Fitting a nanobody to a DUF1905 domain

How does a binder cover a surface where tryptophans, phenylalanines and prolines lie among amides and charges? It has to shield the rings from water while leaving the polar groups with partners. That was the problem posed by this site on a DUF1905 domain-containing protein from Actinomycetes.

The target sequence: MPWSFVTELIEWRGPAPFVFAPMPEEMSAELKEAARGLMYWGQVPVTAIIGATEFDTAVWPRDGRFLVPIKAVVQRAERVDVGDAVSVRLDVREDQLRD

The starting nanobody: EVQLVESGGGVVQPGGSLRLSCAASYFSLRFYGTSWVRQAPGKGPEWVSYIDTDGDQTRYADSVKGRFTISRDNSKNTLYLQMNSLRPEDTALYYCASPKRSDTEGDFDLSSQGTLVTVSS

Predicted starting complex, target first:
């Protein structure tokens, strides 16, 4: 199930600094319903595409949104940083969801 | 069904070493950054260490830096914690857990049984 959006990269600090692409709130609610009861750690496994870079990760719930973690290698490959707008495509890895 | 099983705990003298494992079944850890968290008797959970999806980024609590090493082997679907120079204050039940620990974003999801580490003479 593909999802596509444009968003601004943000920094959110936990035990380590992280850069994230926030999914719009309404789309996040739709994804949460579609993956209801099948998520591990409240996260949804996805394949994400930003520009020419494709990567596997899991989206994190925060404040009514899912956040897509963006590793430094992806940031360098696509030449993006906190504050930049990015176009994100997500495909849910339904083969990795719990029954 | 989805499971995380921690192992490798035991009783050890101060200065000793232990290696903890966390094996996942029925899902792939490679999608998830993962943490070790510990809980001492009468205390709340304390974050110990974090590793990202492929081991590129690691972090440690100040109390364990230089003594503990987190690693993962995605082909074995397993997370590890090497603990050296153990101290009595390291005594706790150790869990592998979600990396979403923060002061404002909620608590660790500690649904597994954990593995007990006891450091005493």
């Amino acid at each position: 199930m593909p999802w596509s959006f444009v968003t601004e990269l943000i920094e959110w600090r936990g035990p380590a600094p992280f850069v994230f692409a926030p999914m719009p709130e309404e789309m996040s609610a739709e994804l949460k319903e579609a993956a209801r009861g099948l998520m591990y750690w409240g996260q949804v496994p996805v394949t994400a595409i930003i520009g020419a870079t494709e990567f596997d990760t899991a989206v994190w719930p925060r404040d009514g949104r899912f956040l897509v973690p963006i590793k430094a290698v992806v940031q360098r490959a696509e030449r993006v940083d906190v504050g930049d707008a990015v176009s994100v495509r997500l495909d849910v890895r339904e083969d990795q969801l719990r029954d | 069904e989805v499971q995380l099983v921690e192992s490798g705990g035991g009783v050890v003298q101060p200065g000793g070493s232990l290696r903890l494992s966390c094996a996942a079944s029925y899902f792939s850890l490679r999608f998830y950054g993962t943490s070790w968290v510990r809980q001492a008797p009468g205390k709340g959970p304390e974050w110990v260490s974090y590793i990202d999806t492929d081991g590129d980024q690691t972090r440690y609590a100040d109390s364990v830096k230089g003594r503990f090493t987190i690693s993962r082997d995605n082909s074995k679907n397993t997370l590890y914690l090497q603990m050296n120079s153990l101290r009595p204050e390291d005594t706790a039940l150790y869990y592998c857990a979600s990396p979403k620990r923060s002061d404002t974003e909620g608590d660790f999801d500690l649904s597994s049984q954990g593995t007990l580490v006891t450091v005493s003479s």

All structures and binding outcomes here came from computation, and none was measured. Each candidate was made from the best design so far, the incumbent, and compared with it. Numbering is sequential along each chain and follows no antibody convention.

1. The first candidate carried S28→F, replacing a serine that hydrogen-bonded to the target's Q96. This edit in the binder greatly weakened predicted binding, and the starting design remained the incumbent. No reliable bound arrangement emerged, so there were no new contacts to read. Phenylalanine has no hydroxyl for that bond, and its ring may also have been too bulky.

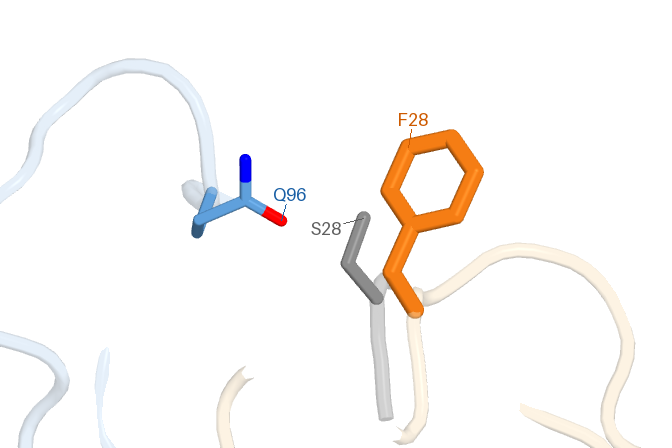
S28→F beside target Q96, with the old side chain gray, the new one orange and the target blue. Only one of the repeated predictions is pictured each time, with dashes for its possible hydrogen bonds; some don't hold up in repeat predictions, and the text doesn't count them.

2. Next came T34→M, at a threonine that rested against the target's W41. Applied to this binder, the edit was predicted to be beneficial, and the candidate became the incumbent. Methionine kept that contact, while binder F27 also reached W41 and the backbone of binder P99 hydrogen-bonded to target Q43. The longer, flexible, nonpolar side chain probably fitted the space beside the tryptophan better.

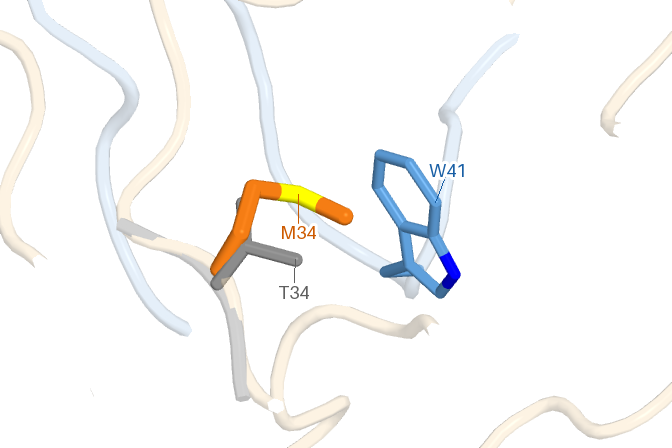
T34→M beside target W41.

3. Here S98→F/D109→W was examined. Both old residues touched target W41, and the serine also hydrogen-bonded to target Q43. Predicted binding was sharply diminished, and the pair was dropped. Both new rings met W41, but the serine's bond was gone, and binder L4 and M34 lost their hold on that tryptophan. The added bulk may have displaced existing packing, though neither edit could be blamed alone.

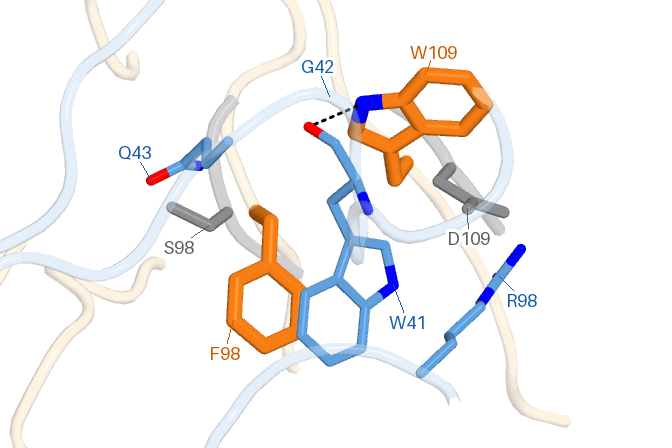
S98→F/D109→W among target W41, G42, Q43 and R98.

4. Y32→M/R101→L changed a tyrosine lying against target Y40, W41, Q43 and A58, and an arginine that grazed target W60 and P61. The pair greatly weakened modelled binding and was discarded. Leucine nestled among target W12, F20, W60, R62 and L67, but methionine missed Y40, and binder S28 lost its hydrogen bonds to target Q96. Losses around the binder's first loop plausibly outweighed the leucine's new contacts.

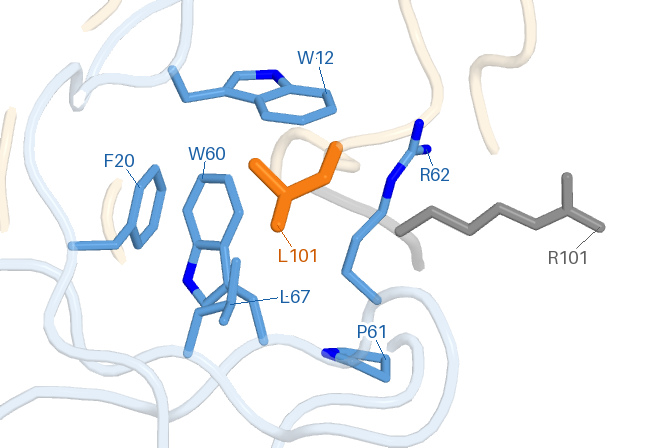
R101→L among target W12, F20, W60, P61, R62 and L67.

5. R101→G removed the side chain of that same arginine, at the fringe of target W60 and P61. The edit was predicted to be neutral for binding, so the incumbent stayed. Glycine made only glancing contact with target W41 and P61, suggesting that the arginine had contributed little on balance.

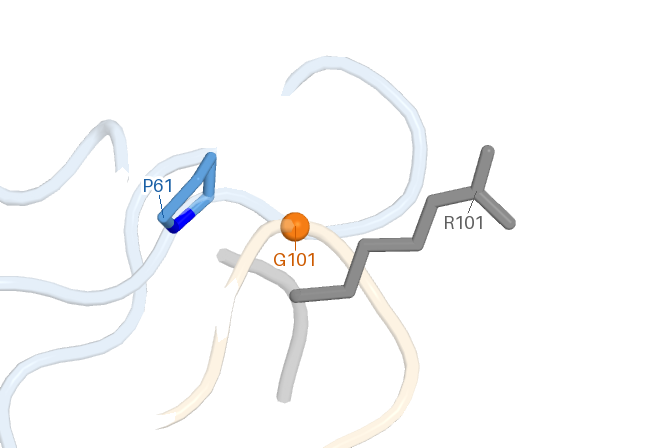
R101→G near target P61.

6. In F27→I/R59→Y, the old phenylalanine lay against target Y40 and W41, and the arginine against target A16 and P17. Computed binding was essentially unaffected, and neither edit was kept. Both replacements retained those partners. Elsewhere the binder gained contacts with target K71 and A72 and lost some with Q96, Y40 and A16, changes that may have roughly cancelled.

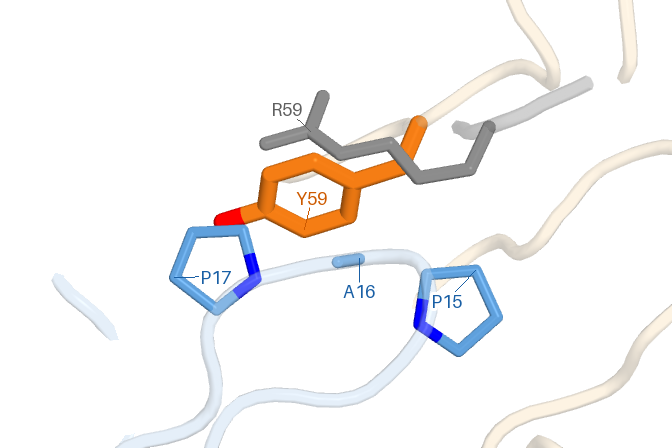
R59→Y beside target P15, A16 and P17.

7. Then came F31→R/S102→Y. The phenylalanine contacted target P45, D56, T57, R93 and Q96 and shared a backbone hydrogen bond with A58, while the serine touched target W12 and W60. These edits severely weakened predicted binding and were set aside. The candidate could not be placed on the target with confidence. An arginine near target R93 might have been repelled, or the tyrosine crowded, but the two effects could not be separated.

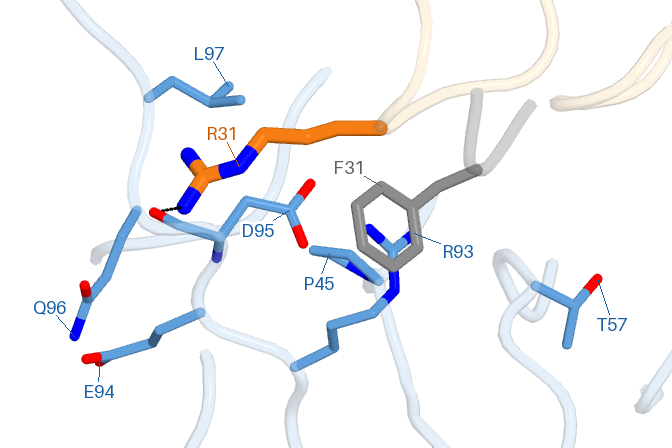
F31→R with target P45, T57, R93, Q96 and their neighbours.

8. T104→I replaced a threonine that only brushed target W12 and P15. Applied to this incumbent, it was predicted to be detrimental to binding and was not adopted. Isoleucine found no consistent partner on the target. In this setting, the edit may have traded a hydroxyl comfortable in water for hydrocarbon with nowhere to be buried.

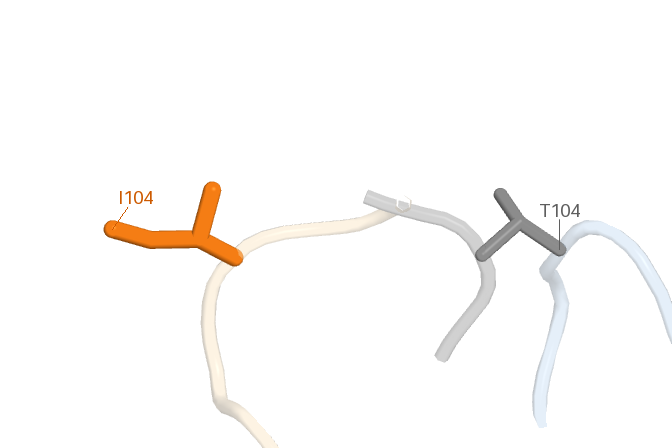
T104→I, with the old binder laid onto the new pose and no target residue close enough to draw.

9. Here Y50→P/S98→K was examined. The tyrosine sat against target A16 and F18, and the serine engaged target W41 and Q43. Modelled binding was greatly diminished, and the incumbent stood. With no trustworthy complex to inspect, any explanation was conjecture: proline could have disturbed a strand of the nanobody, and lysine could have forced a long, charged chain into a tight space.

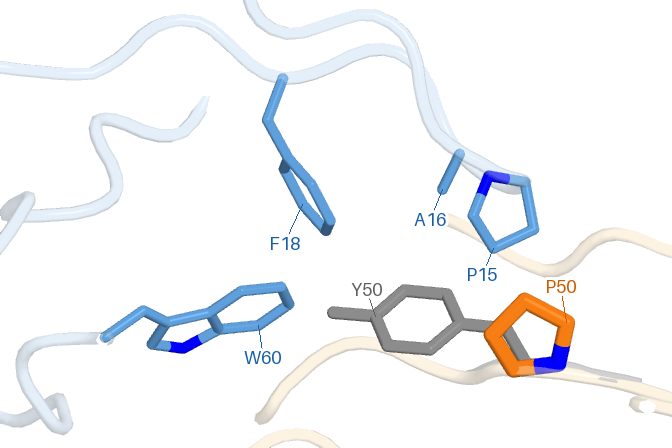
Y50→P, with the variant laid onto the earlier design's pose, near target P15, A16, F18 and W60.

10. S28→K altered a serine that now hydrogen-bonded to target Q96 through both backbone and side chain. This edit in the binder greatly weakened predicted binding and was rejected. Lysine still touched Q96 but made neither bond. Taken with the phenylalanine result, this suggested that the position needed a small residue able to hydrogen-bond at close range.

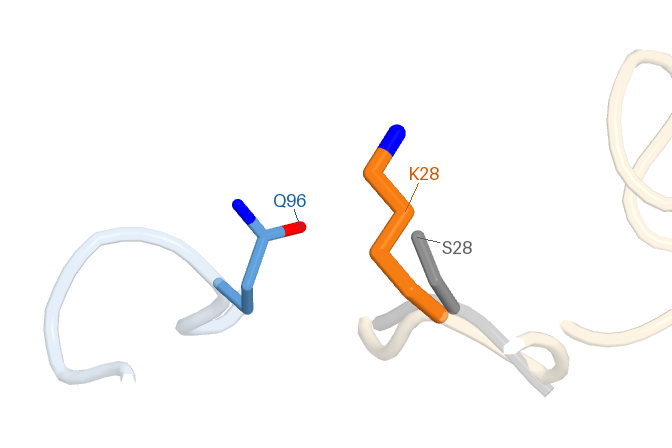
S28→K beside target Q96.

11. R59→M/S102→P replaced the arginine beside target A16 and P17 and the serine beside target W12 and W60. The pair was predicted to be beneficial for binding and joined M34 in a new incumbent. Methionine shifted to target P15, while proline kept both tryptophans and added target F20. Proline's nonpolar ring may have suited this aromatic patch and stiffened the loop, although the credit could not be divided between the edits.

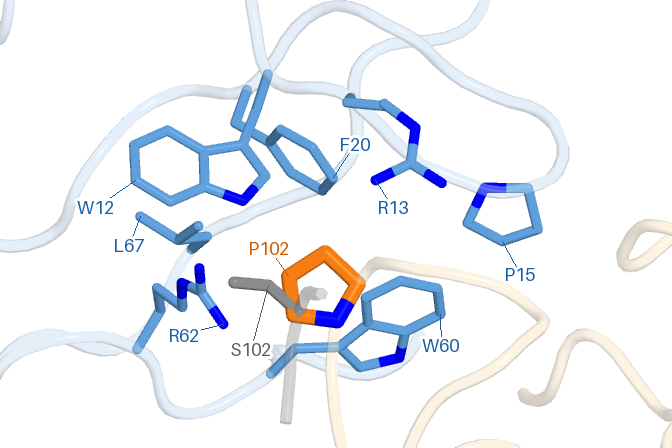
S102→P among target W12, F20, W60 and surrounding residues.

12. In Y32→P/T104→V, the old tyrosine leaned on target W41, Q43 and A58, and the threonine skimmed target P15. Computed binding was heavily diminished, so neither edit went forward. The position of the bound nanobody became uncertain. Proline would have removed both an aromatic ring and a backbone hydrogen-bond donor next to binder F31, a plausible cause, though valine may have contributed.

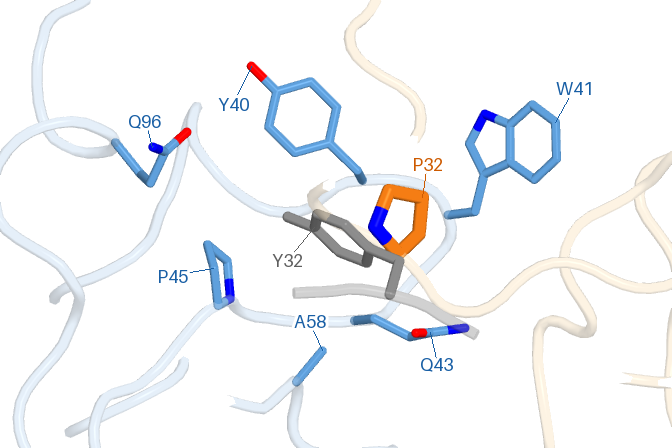
Y32→P with target Y40, W41, Q43, P45, A58 and Q96.

13. P102→E exchanged the proline seated against target W12, F20 and W60. The edit weakened predicted binding, and proline stayed. Glutamate kept the tryptophans and reached target R62 but lost F20, while binder D52 and D56 lost their salt bridges to target K71. A flexible, charged side chain apparently suited this aromatic patch less well, even with an arginine nearby.

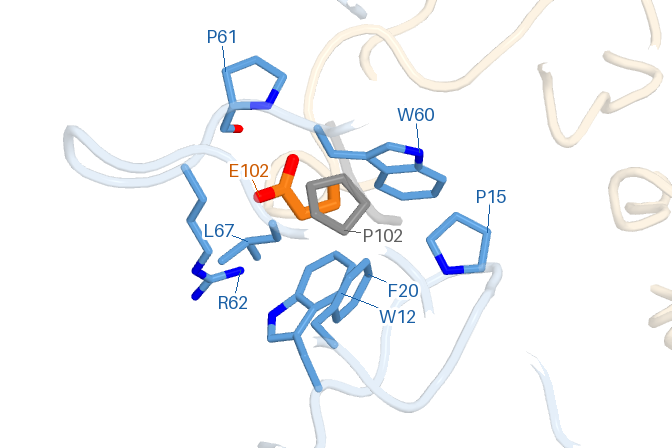
P102→E among target W12, F20, W60, R62 and nearby residues.

14. R101→G/T104→I changed an arginine that now sat near the like charge of target R62, and a threonine in faint contact with target P15. Applied to this binder, the pair was predicted to be beneficial, giving a new incumbent. Glycine hardly engaged the target, but isoleucine settled against its P15, F18 and W60, and binder W47 and Y50 gained contacts with P15 and W60 respectively. Singly, on an earlier incumbent, the glycine had been neutral and the isoleucine unfavorable. Perhaps glycine relieved repulsion and, with binder P102 now present, let the loop bury the isoleucine.

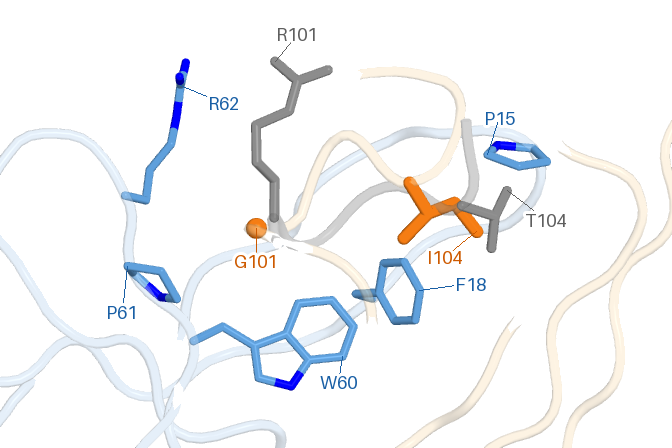
R101→G/T104→I among target P15, F18, W60, P61 and R62.

15. Here S98→K was examined alone, at the serine that touched target W41 and hydrogen-bonded to Q43. Predicted binding was greatly diminished, and serine was retained. Lysine bonded to the backbone of target Y40 and still touched Q43, but gave up the original hydrogen bond and the W41 contact. Binder Y32 also lost W41. The long side chain probably could not fit where serine had.

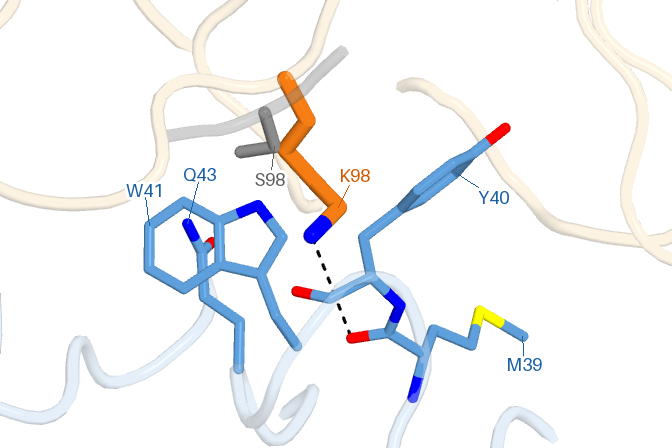
S98→K among target M39, Y40, W41 and Q43.

16. F27→W/S98→M replaced the phenylalanine against target Y40 and W41, and the serine against target W41 and Q43. These edits greatly weakened modelled binding, and the incumbent held. Both new residues kept those neighbours, yet the serine's hydrogen bond to Q43 vanished, as did the backbone bond from binder S28 to target Q96. This fitted the poor showing of every larger residue tried at position 98, although the tryptophan may have shared responsibility.

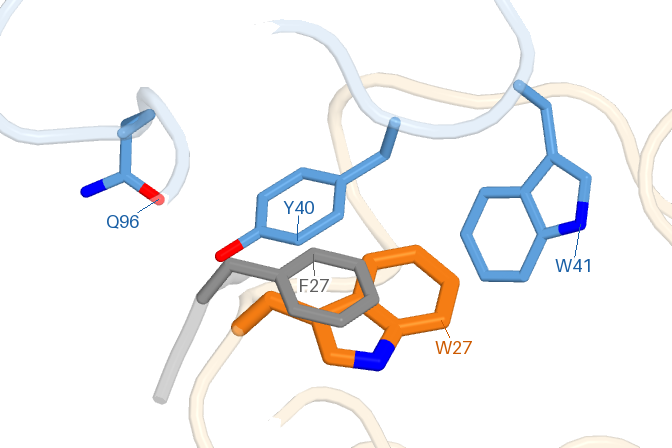
F27→W with target Y40, W41 and Q96.

The best design overall was candidate 14, carrying T34→M/R59→M/R101→G/S102→P/T104→I. Its predicted binding was far better than that of the start, and its interface was modelled with confidence.

Its sequence: EVQLVESGGGVVQPGGSLRLSCAASYFSLRFYGMSWVRQAPGKGPEWVSYIDTDGDQTMYADSVKGRFTISRDNSKNTLYLQMNSLRPEDTALYYCASPKGPDIEGDFDLSSQGTLVTVSS

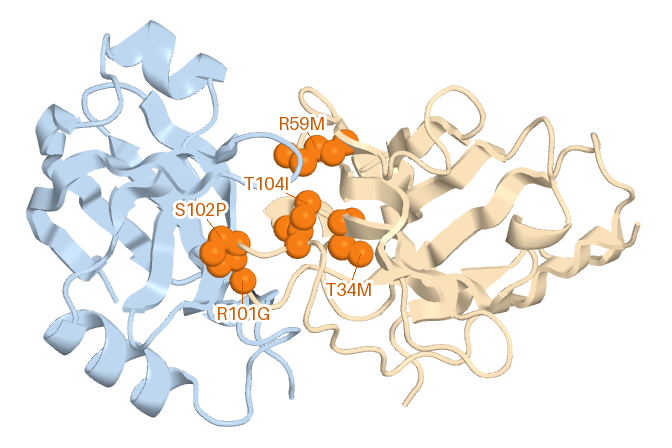
The whole final complex, with the target pale blue, the binder pale orange and the side chains that differ from the start as orange spheres.

So what did this target want? Around its Y40 and W41, the predictions favored close packing from binder F27, Y32 and a methionine at 34, with a small serine at 98 bonding to target Q43. Nearby, they favored serine at binder position 28, facing target Q96. The best design also kept the broad contacts of its aromatic F31, a salt bridge from its R30 to target D56, and acidic residues at 52, 54 and 56 facing target K71, though none of these was tested alone.

Across the target's W12, P15, F18, F20 and W60, the predictions favored nonpolar binder side chains in combination: proline at 102 and isoleucine at 104, accompanied by methionine at 59 and glycine at 101. They disfavored long or bulky residues at 28 and 98, glutamate at 102, and isoleucine at 104 when it found no partner. Candidates with proline at 32 or 50 also fared poorly, though each carried another edit. Overall, the predictions favored covering the target's rings while preserving the hydrogen bonds to its Q43 and Q96.